The target is the sulfur carrier subunit of molybdopterin synthase from Planctomycetales, a small protein involved in making the molybdenum cofactor. Its binding site combines a hydrophobic patch (F8, A9, I75, V78) with a more polar loop running from N56 through Y59.

Target sequence: MNVEVKLFAVAKQLSGTESISVELPADATVEELREAISEQHAELRDITARAMIAINAEYVNNKASVPADSEIALIPPVSGG

The binder is a nanobody, numbered sequentially along its chain rather than by an antibody scheme. Every structure and binding outcome here is a computer prediction, with no measurement behind it.

Starting nanobody: DVQLVESGGGVVQPGGSLRLSCVASGYTESLDEMGWYRQAPGKEREKVAHILIYGLANYADSAKGRFTISRDESKNTVYLQMNSLRPEDTAAYYCRATNYPGGVDYWGQGTLVTVSS

The predicted pose of the binder on its target:
Amino acid sequence: MNVEVKLFAVAKQLSGTESISVELPADATVEELREAISEQHAELRDITARAMIAINAEYVNNKASVPADSEIALIPPVSGG
Amino acid sequence: DVQLVESGGGVVQPGGSLRLSCVASGYTESLDEMGWYRQAPGKEREKVAHILIYGLANYADSAKGRFTISRDESKNTVYLQMNSLRPEDTAAYYCRATNYPGGVDYWGQGTLVTVSS
């Protein structure tokens, strides 16, 4: 399946776009989504490891499933000092 | 210690508007998710809206199209603009914040909203 992932802050800057398309297996987990982003969009590899994933504006853990037709966002950590 | 202080509640006629504010103080780390919940007398507390860092918002069905949540990152403040108010919106409105991914919930003491003619 293909999902759209919205990008913010440093992720948006690194990719040069507001969103990316990511191909996933059916019944993929959030962990598999992170791996797919890293493989399909190498410029985002480092930030994807540190970012949170939100599905429909709710944070999810790596074990959660990625629903079809969901709104997905990659949310980089707030830049600390 | 993190403290949340709500303001902006009051009495308003049906069809009117109110803007609620919630200011976080005493914080040592950025607050990630902020939101508004409400509880009418004799009912369970329910979510009205929440907003993540970078402005991603989620609304309860009862709030969609009438209420707008927003936040000011520079002031650790969240707002709820409530338009087209109905008597059913009468409730105590509570601010909630959490510092994901660590998961500590902070709650305000509430501000009363009464919608009556």

At the outset, the nanobody's CDR2 residues I53, Y54 and L56 cover the hydrophobic patch, while H50, L52 and N58 meet the polar loop. Its D32 hydrogen-bonds to target Y59, and its framework K47 forms a salt bridge with target E58. Replacements always refer to the nanobody. Each candidate is built from and compared with the working design, the best one so far.

The first candidate combines Y54I and L56F, and the predicted effect is strongly negative. Both original side chains rest against target F8 and I75, and the variant has no reliable pose. Since both replacements are hydrophobic, shape probably matters here as well as greasiness.

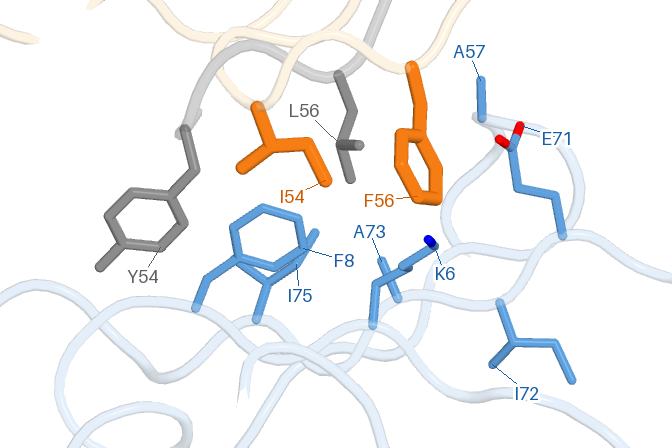
Y54I and L56F near target F8, A57 and I75, with old side chains in gray, new ones in orange and target residues in blue. The close-ups each come from a single predicted structure, whose polar contacts are dashed; only those that persist from model to model count as bonds in the text.

With D32L and I53N, the predicted effect is neutral. Leucine gives up the hydrogen bond to target Y59 but lies against both Y59 and M52, while asparagine only grazes target V78, where isoleucine sat firmly. Gains and losses may cancel, and the working design is unchanged.

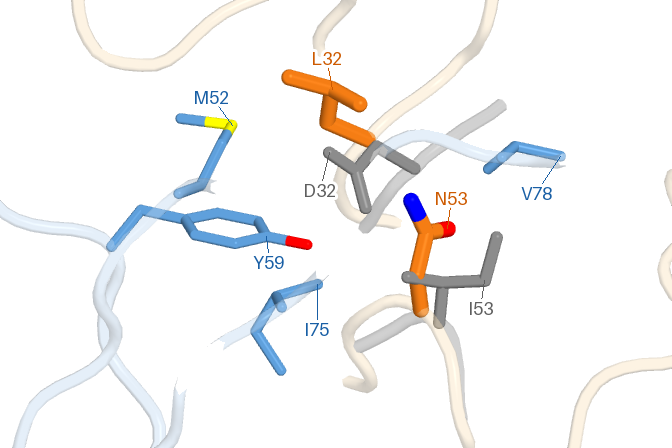
D32L and I53N beside target M52, Y59, I75 and V78.

Pairing E33R with Y54K has a strongly negative predicted effect, and no dependable complex emerges. The nanobody's E33 had no stable contact to lose, so suspicion falls on the lysine, which brings a charge to the nonpolar target residues F8, A9 and I75.

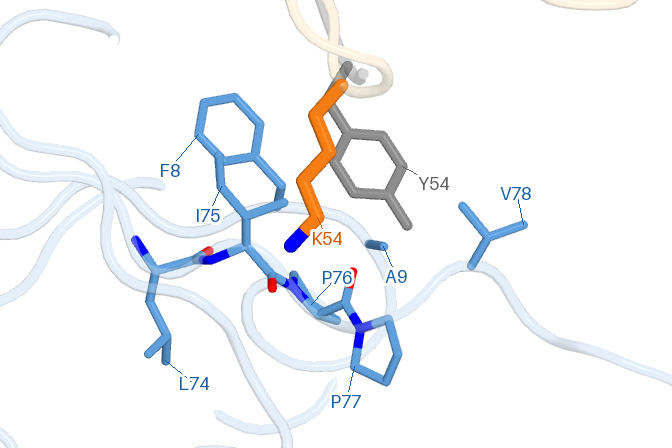
Y54K, overlaid on the working design's pose, near target F8, A9 and I75.

For E33T with L52G, the predicted effect is again strongly negative, with the binding mode left uncertain. The nanobody's L52 lies against target A57 and Y59, and glycine would leave that space empty while making CDR2 more flexible.

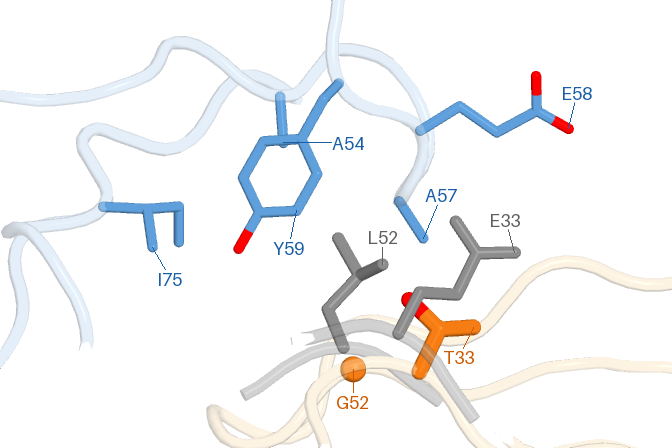
L52G and E33T, with target A57, E58 and Y59.

Y54F and L56G come next, and their predicted effect is strongly negative. Phenylalanine keeps the ring and drops only the hydroxyl, whereas glycine removes a whole side chain from target F8 and I75. The glycine seems the harsher change, but no trustworthy pose is available to check this.

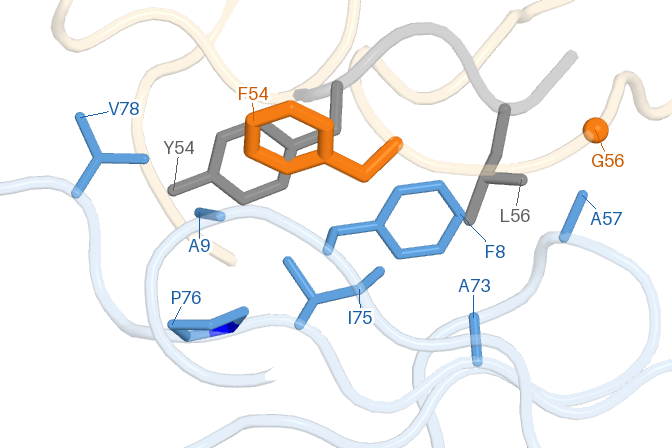
Y54F and L56G near target F8, A9 and I75.

The combination of L52D and P101V gives a strongly negative predicted effect and no settled pose. P101, in CDR3, only brushed target M52. Aspartate takes away the leucine's nonpolar contact and puts a negative charge near target E58, a plausible source of trouble.

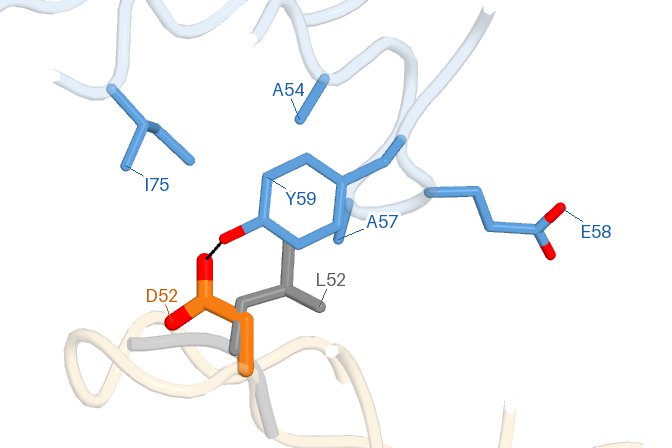
L52D beside target A57, E58 and Y59.

N58K is tested alone, and the predicted effect is positive. The asparagine hydrogen-bonded to the backbone of target N56, whereas the lysine lies along target E58 and forms a salt bridge with it. The nanobody's K47 loses its own bridge to that glutamate, and D32 now bonds to target Y59 through backbone. Getting both packing and charge pairing from one side chain apparently outweighs the losses. This becomes the working design.

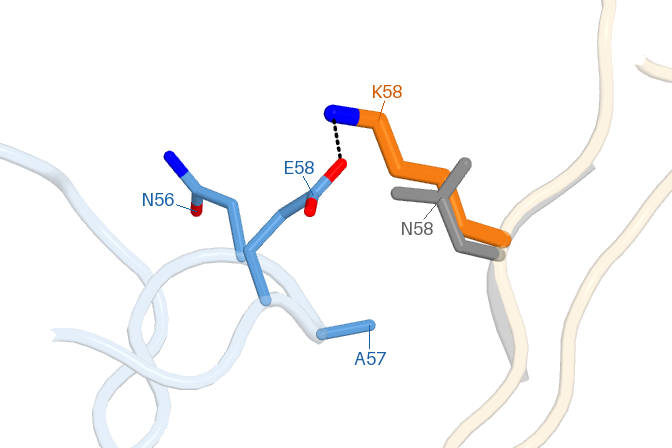
N58K with target N56, A57 and E58.

When Y54V is joined by Y100D, the predicted effect is negative. In the working design, Y54 touches target F8, A9 and I75 and hydrogen-bonds to the backbone of P76, while valine keeps only F8 and I75. In CDR3, aspartate loses the contacts Y100 made with target M52 and Y59, although the neighboring P101 takes them up. Either lost ring could account for the decline.

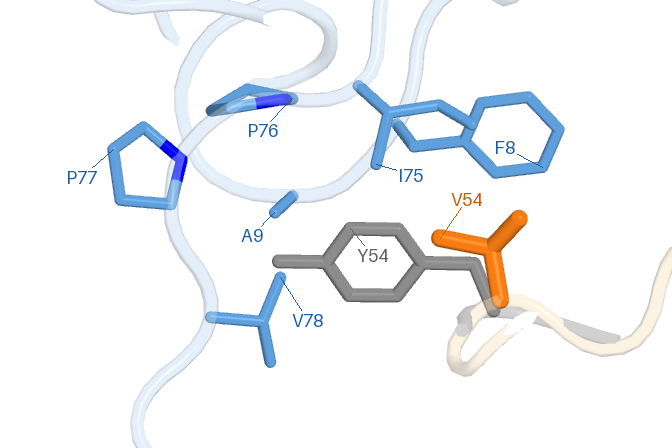
Y54V facing target F8, A9, I75 and P76.

L52Q together with Y54R yields a strongly negative predicted effect, and the nanobody cannot be placed with confidence. Two side chains that supplied nonpolar surface, to target A57 and Y59 and to the patch around F8, become polar or charged. Burying such groups is costly unless they find partners.

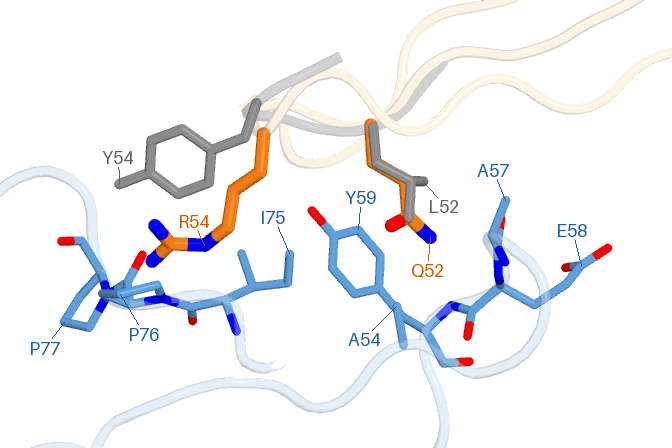
L52Q and Y54R, overlaid on the working design's pose, near target A57, Y59, I75 and P76.

On its own, L52N has a strongly negative predicted effect, again without a credible pose. Asparagine is close to leucine in size, which suggests that the contact with target A57 and Y59 depends on nonpolar character.

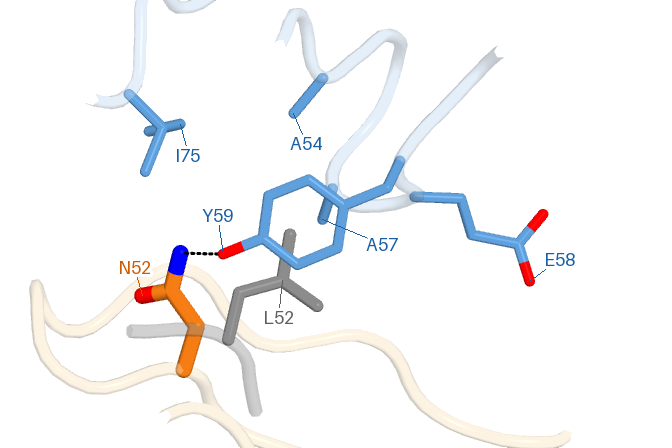
L52N next to target A57, E58 and Y59.

Another candidate carries I53V and the reversion K58N, and the predicted effect is neutral. Valine keeps the contact with target V78. The asparagine loses the salt bridge but hydrogen-bonds to target E58 and the N56 backbone, and the nanobody's K47 bridges to E58 again. These bonds may compensate here. The working design keeps I53 and K58.

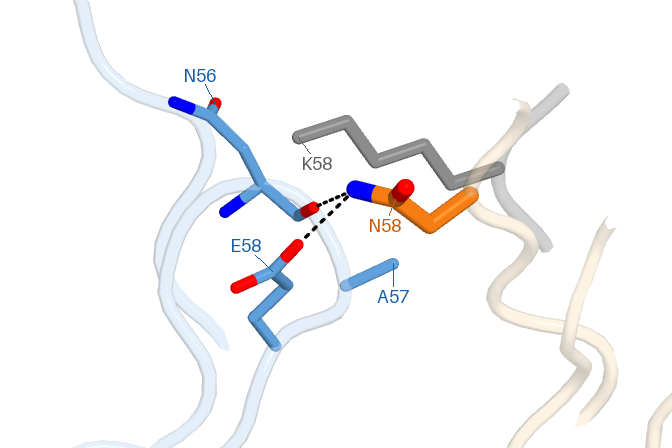
K58N near target N56, A57 and E58.

For E29F with I53L, the predicted effect is positive. The glutamate in CDR1 had no stable contact, whereas phenylalanine settles against target V78. Leucine keeps the isoleucine's contact with V78, adds target I75 and makes a backbone hydrogen bond with target Y59. Fuller coverage of the hydrophobic patch is a likely reason, though the credit cannot be divided. Both replacements enter the working design.

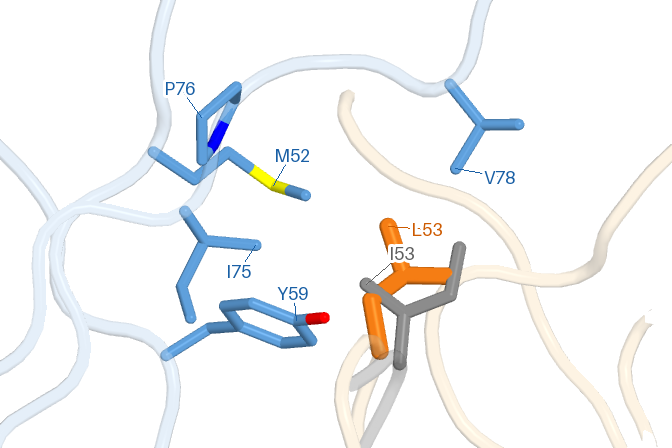
I53L among target Y59, I75 and V78.

Combining S30G with K58N produces a negative predicted effect. Glycine loses the serine's contact with target V78. This time the asparagine bonds only to the backbone of target N56, and although the nanobody's K47 regains its salt bridge, position 58 no longer engages target E58. Both losses may contribute.

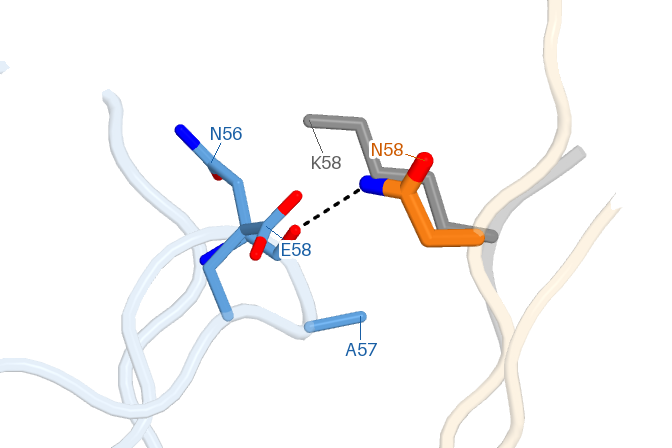
K58N alongside target N56, A57 and E58.

The predicted effect of the single replacement L52F is strongly negative. The leucine now touches target A57, E58 and Y59, and with phenylalanine no convincing pose is found. Hydrophobicity is evidently not enough, and the larger, rigid ring probably does not fit.

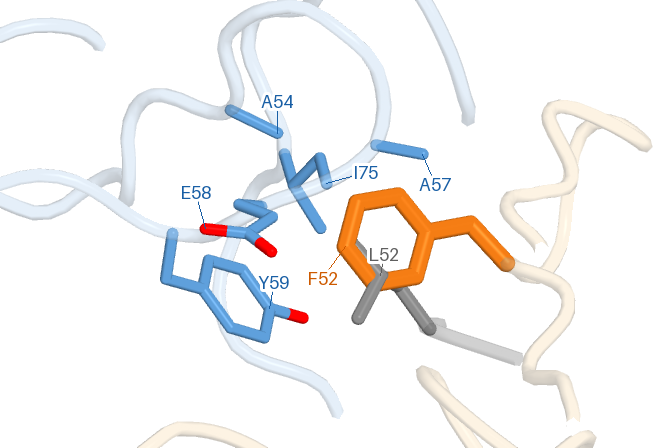
L52F beside target A57, E58 and Y59.

With L52R and Y100F, the predicted effect is strongly negative and the pose is unresolved. Phenylalanine keeps the ring that lay against target Y59. Arginine might seem a partner for target E58, but it is long and charged, and the earlier results at position 52 make it the likelier cause.

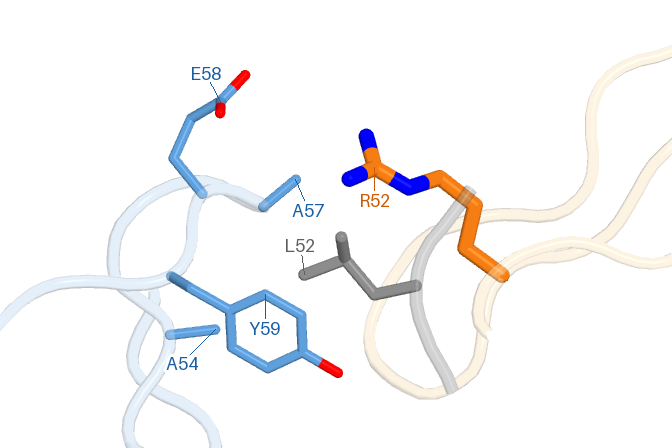
L52R near target A57, E58 and Y59.

D32N with L56I has a positive predicted effect. Asparagine removes a charge while keeping the aspartate's contacts with target M52 and Y59. In the working design, L56 touches only target F8, whereas isoleucine reaches F8, A57 and I75. The nanobody's K58 also gains contact with target A57, and Y100 touches target V60 and hydrogen-bonds to its backbone. A snugger fit at position 56 may explain the gain, but neither replacement is tested alone. Both are kept.

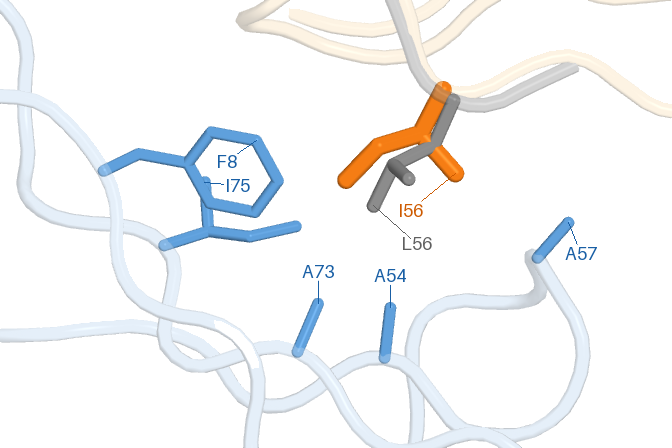
L56I against target F8, A57 and I75.

This working design is the best overall. It carries E29F, D32N, I53L, L56I and N58K, has a confidently modelled interface, and is predicted to bind far better than the starting nanobody.

Final nanobody: DVQLVESGGGVVQPGGSLRLSCVASGYTFSLNEMGWYRQAPGKEREKVAHILLYGIAKYADSAKGRFTISRDESKNTVYLQMNSLRPEDTAAYYCRATNYPGGVDYWGQGTLVTVSS

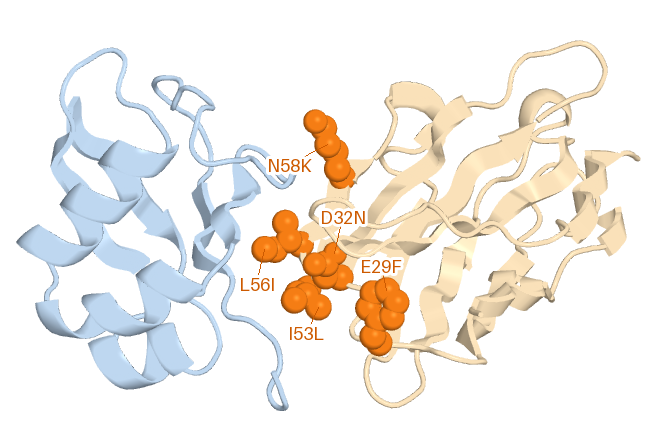
The whole final complex, with the target in pale blue, the nanobody in pale orange and the side chains that differ from the start as orange spheres.

Against this target, the predictions favor an interface carried mainly by CDR2. Position 52 calls for leucine against target A57, E58 and Y59. The hydrophobic patch is best served by tyrosine at 54, which also bonds to the target P76 backbone, flanked by leucine at 53 and isoleucine at 56. Phenylalanine at 29 accompanies a gain, though it is not among the main contacts of the final complex.

Along the polar loop, the predictions favor lysine at 58 to pair with target E58, with the nanobody's H50 bonding to the target A57 backbone. Position 32 tolerates several side chains beside target M52 and Y59, with asparagine in the best design, and tyrosine at 100 reaches target Y59, V60 and N61. The changes to avoid are smaller, polar, charged or aromatic residues at 52, and probably glycine or phenylalanine at 56. Replacing Y54 also looks risky, since every candidate that does so fares worse, although each carries a second change.